Interviewer: The target is the ribonuclease VapC from Pseudomonadota: MPSLDTNVLVRWLVADDATQADRVLALLAQAQRRGEPLWVPVTVVLELEWVLRSRYGYRRAQILMALDALLQTRELAWQHEAAVEEALWRCRRDEAPDFADCLHLALAAQAGQTPWWTFDRRAARADPARWLAAPSTDDA

The starting binder is an antibody Fv, numbered sequentially along each chain: VH: QVQLVQSGAEVKKPGASVKVSCKAFGYNNTFYFIHWVRQAPGQGLEWVGWILISTGKTNYAQKFQGRVTMTRDTSISTAYMELSRLRSDDTAVYYCARSGLLQQELDIWGQGTMVTVSS VL: DIQMTQSPSSVSASVGDRVTIACRASESIDNDLNWYQQRPGKAPQLLIYAASTLQSGVPSRFSGSGSGTDFTLTINSLQPEDFATYYCQQDYTYPFTFGGGTKLEIK

Co-folded model of the target and the binder:
Amino acid sequence: MPSLDTNVLVRWLVADDATQADRVLALLAQAQRRGEPLWVPVTVVLELEWVLRSRYGYRRAQILMALDALLQTRELAWQHEAAVEEALWRCRRDEAPDFADCLHLALAAQAGQTPWWTFDRRAARADPARWLAAPSTDDA
Amino acid sequence: QVQLVQSGAEVKKPGASVKVSCKAFGYNNTFYFIHWVRQAPGQGLEWVGWILISTGKTNYAQKFQGRVTMTRDTSISTAYMELSRLRSDDTAVYYCARSGLLQQELDIWGQGTMVTVSS
Amino acid sequence: DIQMTQSPSSVSASVGDRVTIACRASESIDNDLNWYQQRPGKAPQLLIYAASTLQSGVPSRFSGSGSGTDFTLTINSLQPEDFATYYCQQDYTYPFTFGGGTKLEIK
């Protein structure tokens, strides 16, 4: 199963380079003909959100909609798909932290590696996140 | 050349339904929205909602919620808008228009479909 | 819902004139404002997006400016083909909303 770099997904979504966008469409057509999806690492999901927000200036709602549309694409397979889906769900809630924190939390919860310690007060509102408080001087 | 071509004019009685089609030419992917925008005679433009062609997800203006249904058939590159329980104030030209997934301006418009609701 | 208010509702001008059309949003929409031209009997056409970016193929006599709540479309050196109704539209949040339109009549 072949895998994708972040820039391939960016060219597909943003289409800011017509030649490279055409090459991506050809790759997707090949995957469809073969019935073999293109694999997306979870680290690429994280990077894609950052690139769309920081380099292209898209708003949170636009980025979450694009990630959701990609997630539903039959030609793609996702590392930790359930965690990515949960991250999107968490990120759409009022007062949610950024997508990166939602994804970190979802991955930790899915792996049973909890609590997830953080200094982000918004992220710490939802289980199994925990705010990292100062240690008690009584712990001897 | 990218084009949107809509179905022909419709005349309906109050209480009926209408289904307008919008066929896309020159597209190679499904990562776009088809929006529906209507214009009553002599009036301005009113957004009805969109459908995301890749997933079939929809978003309707609250005014139309419960009366409008948007669908698509990707095998023939066609989007549909169905409006039920028609009233005389639904008389309008109904346009389909495209936006990208991330760029939401309406860059390509269909020619419009006149829907007349009269007794 | 974000209300979009255009002014004036109509304007008469001569070929060669400079025309300015205002659009105001009821709350900040950053630069997420589009301008459309609709000639009589035709579908709207995109002129300007992101407040100030000209769509491909649009003549340079059209320009857009503004951010936040106050936006302006300017036509420098009006031409006969510019006879149309102009609409602003926000794409900041759903539902997308349009201004009431400005009808430009050529003397």

How does it sit?

Designer: Every structure and outcome here is predicted, with no assay behind it. Binder residues carry VH or VL; the rest are the target's. VH Phe31, Leu101 and Leu102 cover a largely hydrophobic, helical patch including Leu13, Ala66 and Ala69. VH Phe33 and Trp50 rest against Met65, and VL Asp32 forms a salt bridge with Arg59.

Interviewer: Could leucine in place of VH Asn29, with glycine in place of VH Leu102, weaken the interaction?

Designer: Yes, it likely does. VH Asn29 normally meets Leu25, while VH Leu102 nestles among Leu13, Tyr58, Gln62 and Ala66. The variant has no reliable pose. Glycine would leave that space empty, though this step cannot separate the substitutions.

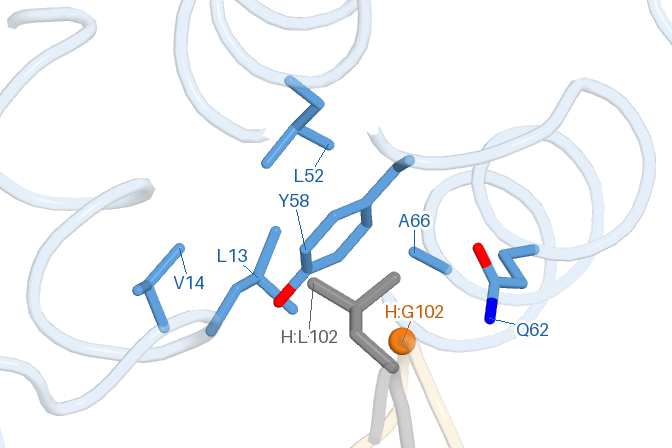
Glycine in place of VH Leu102, with the old side chain gray, the new residue orange, and target residues including Leu13 and Tyr58 blue. Dashes in these pictures mark polar contacts in a single prediction; a bond that most other predictions lack is treated as absent in the text.

Interviewer: Would lysine in place of VL Asp32 bind better or worse than the incumbent, our best design so far?

Designer: Worse, by prediction, with no dependable placement. Lysine puts a positive charge where aspartate pairs with Arg59, probably turning attraction into repulsion.

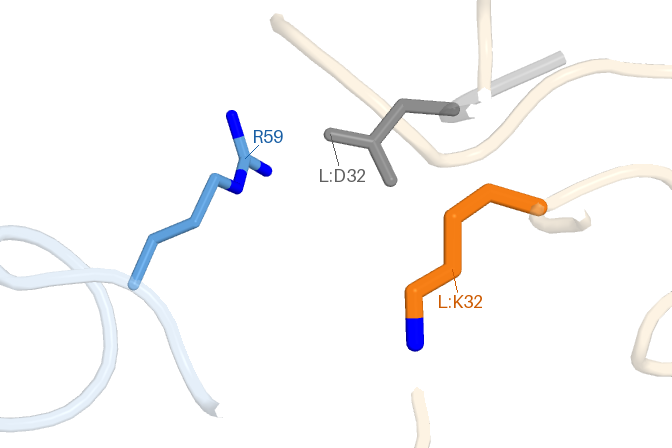
Lysine in place of VL Asp32, with target Arg59.

Interviewer: Would tryptophan in place of VH Leu102 mature affinity?

Designer: No, it erodes predicted affinity, and the pose becomes uncertain. Tryptophan is hydrophobic too, but may be too bulky for leucine's space between Leu13 and Tyr58.

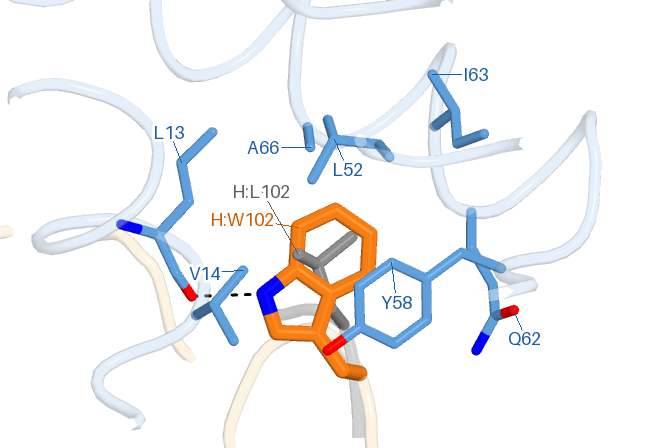
Tryptophan in place of VH Leu102, with target Leu13, Tyr58 and Gln62.

Interviewer: With only leucine in place of VH Asn29, does binding go down?

Designer: No, it should stay level, so the incumbent remains. The Leu25 contact goes, as do those of VH Phe31 with Leu13 and VH Leu101 with Ala66, while VH Leu102 gains Leu52. This points to glycine as the problem in the earlier pair.

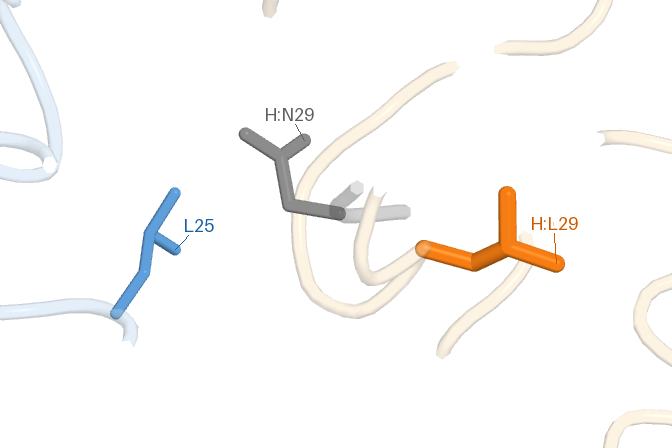
Leucine in place of VH Asn29, with target Leu25.

Interviewer: Could tyrosine in place of VH Leu102, with leucine in place of VH Gln104, weaken the interaction?

Designer: Yes, that is the prediction, and no convincing pose emerges. VH Gln104 only grazes Gln62, so it has little contact to lose. I suspect another oversized ring at VH position 102, but tyrosine is not isolated here.

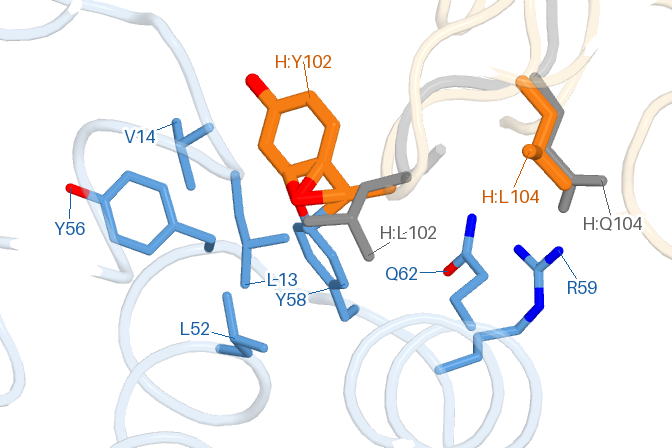
Tyrosine in place of VH Leu102 and leucine in place of VH Gln104, with target Tyr58 and Gln62.

Interviewer: Is glutamate in place of VH Phe33, with aspartate in place of VH Gln104, better or worse?

Designer: Computed binding is worse, without a settled pose. Acids replace both the ring against Met65 and the neutral amide near Gln62, and stripping water from those charges may be costly.

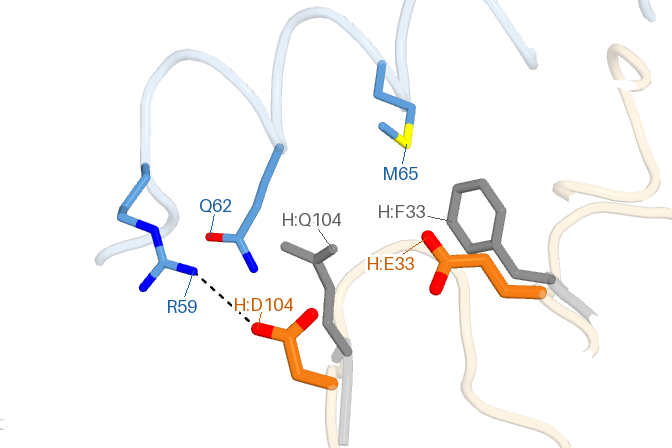
Glutamate in place of VH Phe33 and aspartate in place of VH Gln104, with target Gln62 and Met65.

Interviewer: Would aspartate in place of VH Phe33, alone, mature affinity?

Designer: No, expected affinity falls, and the binder cannot be placed reliably. Methionine's nonpolar side chain presumably suits an aromatic ring better than a short, charged neighbour.

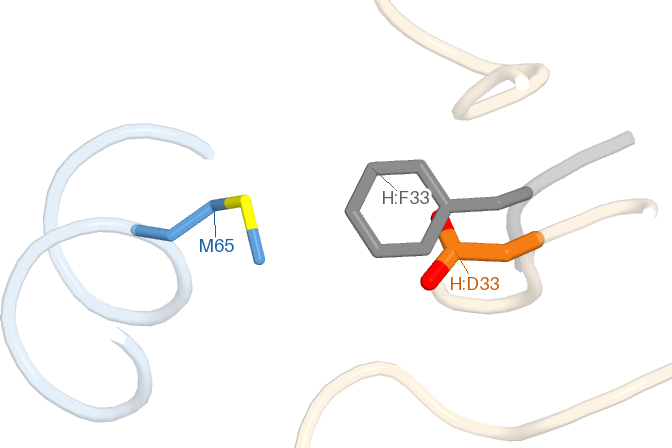
Aspartate in place of VH Phe33, with target Met65.

Interviewer: Does binding drop with lysine in place of VL Asp32 and glutamate in place of VL Asp91?

Designer: Yes, predicted binding drops, again with an uncertain pose. VL Asp91 only brushes Arg59, and lengthening that acid apparently cannot offset reversing the charge of the arginine's salt-bridge partner.

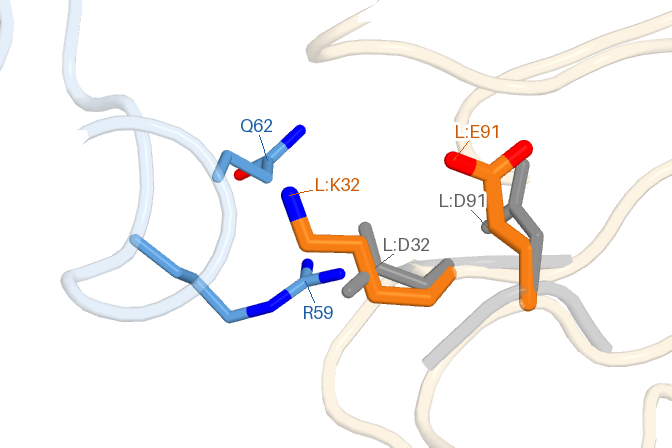
Lysine in place of VL Asp32 and glutamate in place of VL Asp91, laid onto the earlier pose, with target Arg59 and Gln62.

Interviewer: Could leucine in place of both VH Phe33 and VH Gln104 weaken the interaction?

Designer: Unlikely; it should strengthen it, and this becomes the incumbent. VH Leu33 keeps the Met65 contact, while VH Leu104 lies against Gln62, which glutamine hardly reaches. VH Phe31 trades Leu13 for Thr73, and VH Leu102 adds Leu52. Closer packing may explain the gain, but neither substitution earns credit alone.

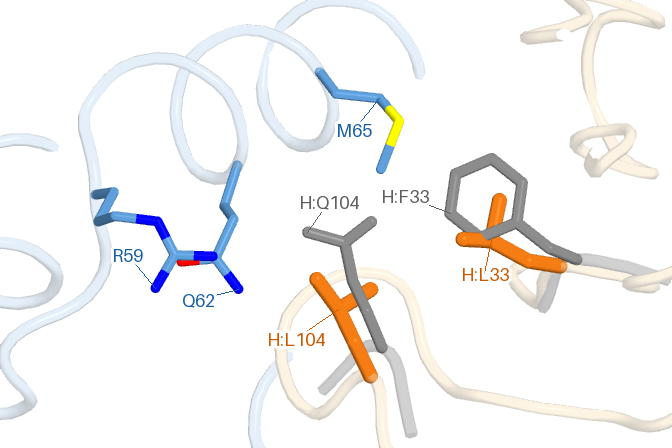
Leucine in place of VH Phe33 and VH Gln104, with target Gln62 and Met65.

Interviewer: Would valine in place of VH Asn29 bind better or worse than that incumbent?

Designer: Worse in the prediction, with no trustworthy pose. Losing the Leu25 contact seems an insufficient reason, since leucine loses it harmlessly in the starting design. Valine branches next to the backbone and might disturb the loop.

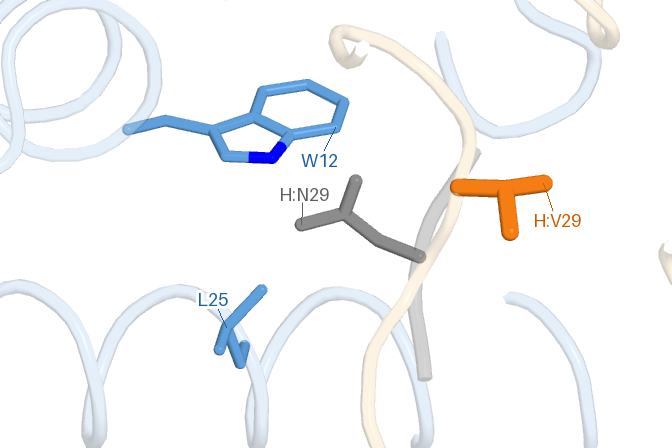
Valine in place of VH Asn29, with target Trp12 and Leu25.

Interviewer: Would leucine in place of VH Gly100, with threonine in place of VL Asp32, mature affinity?

Designer: Yes, predicted affinity rises greatly, and both carry forward. Yet the leucine only skims Val14, and the threonine gives up the Arg59 salt bridge for a faint touch. The benefit may be indirect: VH Asn29 gains a hydrogen bond to Trp12's backbone, VH Phe31 returns from Thr73 to Leu13, and the backbone hydrogen bond to Gln62 passes from VH Leu102 to VH Leu101. Replacing glycine could stiffen the loop, though neither substitution is isolated.

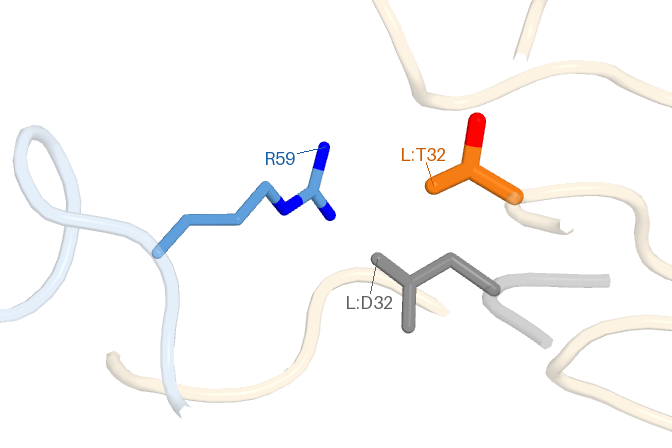
Threonine in place of VL Asp32, with target Arg59.

Interviewer: With serine in place of VH Asn29, does binding go down?

Designer: Yes, modelled binding falls sharply. Asparagine now hydrogen-bonds to Trp12 and leans on Leu25, whereas serine scarcely reaches either, probably because it is too short. VH Leu101 also loses its bond to Gln62, and new contacts elsewhere do not appear to compensate.

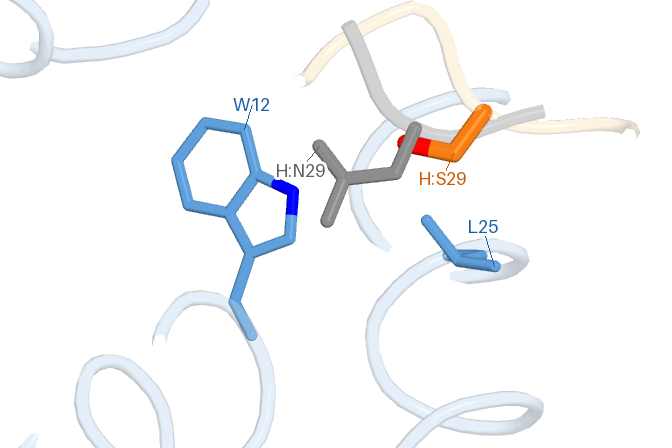
Serine in place of VH Asn29, with target Trp12 and Leu25.

Interviewer: Could valine in place of VH Asn29, with isoleucine in place of VH Leu104, weaken the interaction?

Designer: Yes, it is expected to weaken it greatly. Valine's side chain cannot hydrogen-bond and holds no lasting contact, although VH Asn28 and Thr30 pick up Leu25 and Trp12, respectively. Isoleucine only grazes Gln62. Either loss could matter.

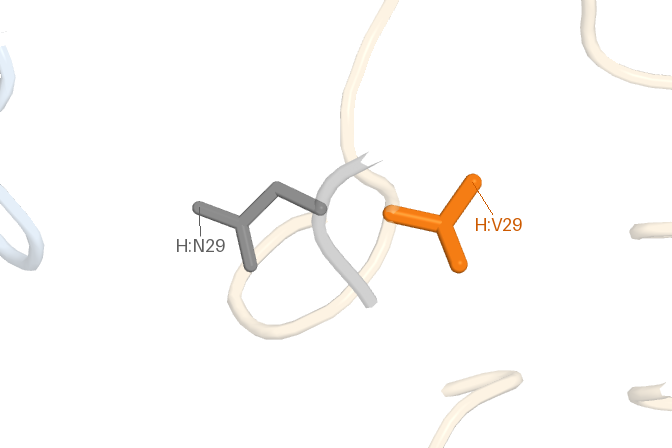
Valine in place of VH Asn29, with the old binder laid onto the new pose and no target residue near enough to draw.

Interviewer: Is tryptophan in place of VH Asn28, with aspartate in place of VL Tyr92, better or worse?

Designer: Far worse, as computed. Aspartate turns a light touch on Arg59 into a salt bridge, but tryptophan finds no steady partner where asparagine brushes Leu25. The pose shifts, and hydrogen bonds go between VH Asn29 and Trp12 and between VH Leu101 and Gln62. Those losses plausibly outweigh the new bridge.

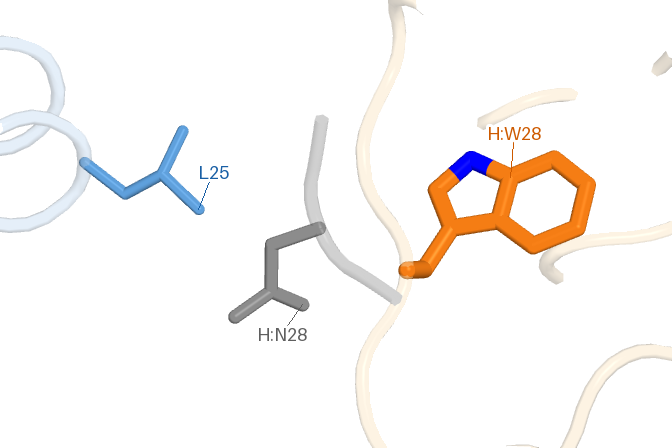
Tryptophan in place of VH Asn28, with target Leu25.

Interviewer: Would phenylalanine in place of VH Leu33 mature affinity?

Designer: Yes, predicted affinity improves, making this the incumbent. By now VH Leu33 has no steady hold on the target, and the larger ring restores packing against Met65. This hints that VH Leu104 drives the earlier paired gain, though the surroundings have since changed.

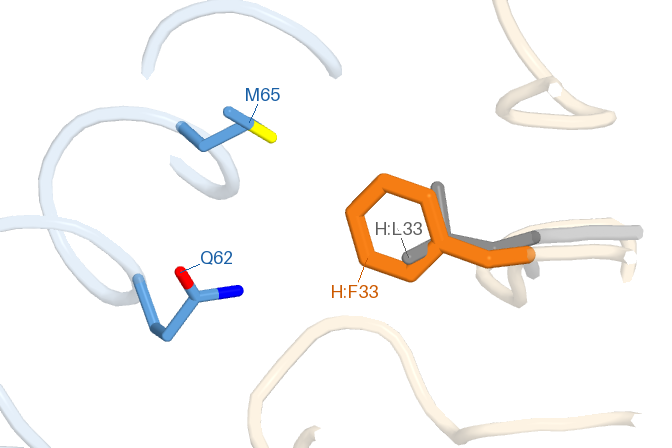
Phenylalanine in place of VH Leu33, with target Gln62 and Met65.

Interviewer: Does binding drop with valine in place of VH Leu102?

Designer: Yes, steeply, according to the prediction. Leucine reaches Leu13, Leu52, Tyr58, Gln62, Ile63 and Ala66, while valine keeps only Tyr58. It seems too short to fill the pocket.

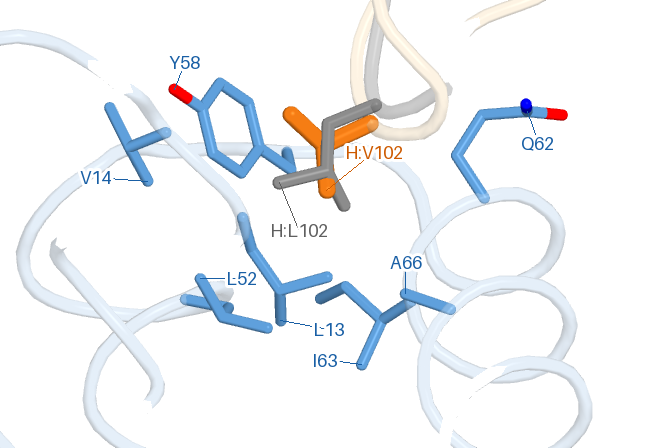
Valine in place of VH Leu102, with target Leu13, Leu52, Tyr58 and Ile63.

Interviewer: Which design ranks highest overall?

Designer: The incumbent with VH Phe33 restored: VH: QVQLVQSGAEVKKPGASVKVSCKAFGYNNTFYFIHWVRQAPGQGLEWVGWILISTGKTNYAQKFQGRVTMTRDTSISTAYMELSRLRSDDTAVYYCARSLLLQLELDIWGQGTMVTVSS VL: DIQMTQSPSSVSASVGDRVTIACRASESIDNTLNWYQQRPGKAPQLLIYAASTLQSGVPSRFSGSGSGTDFTLTINSLQPEDFATYYCQQDYTYPFTFGGGTKLEIK

It carries leucine in place of VH Gly100 and VH Gln104, and threonine in place of VL Asp32. It is predicted to bind far better than the start, with a confidently modelled interface.

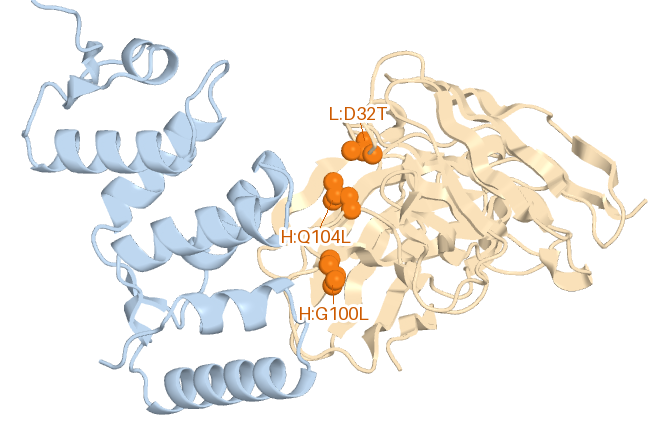
The final complex, with the target pale blue, the binder pale orange, and side chains that differ from the start as orange spheres.

Interviewer: What does this target want from a binder?

Designer: The predictions favor closely fitted hydrophobic packing: leucine at VH 102, phenylalanine at VH 33 joining VH Trp50 on Met65, and VH Phe31 over Trp12 and Leu13. They favor asparagine at VH 29 bonding to Trp12's backbone, and VH Leu101's backbone bonding to Gln62. Leucines at VH 100 and 104 and threonine at VL 32 are supported only as parts of pairs. Arg59 still has an acidic partner, now VL Asp91, with VL Thr32 packed alongside.

They disfavor smaller or aromatic residues at VH 102, acids at VH 33, serine or valine at VH 29, lysine at VL 32, and gaining a salt bridge at the expense of the pose.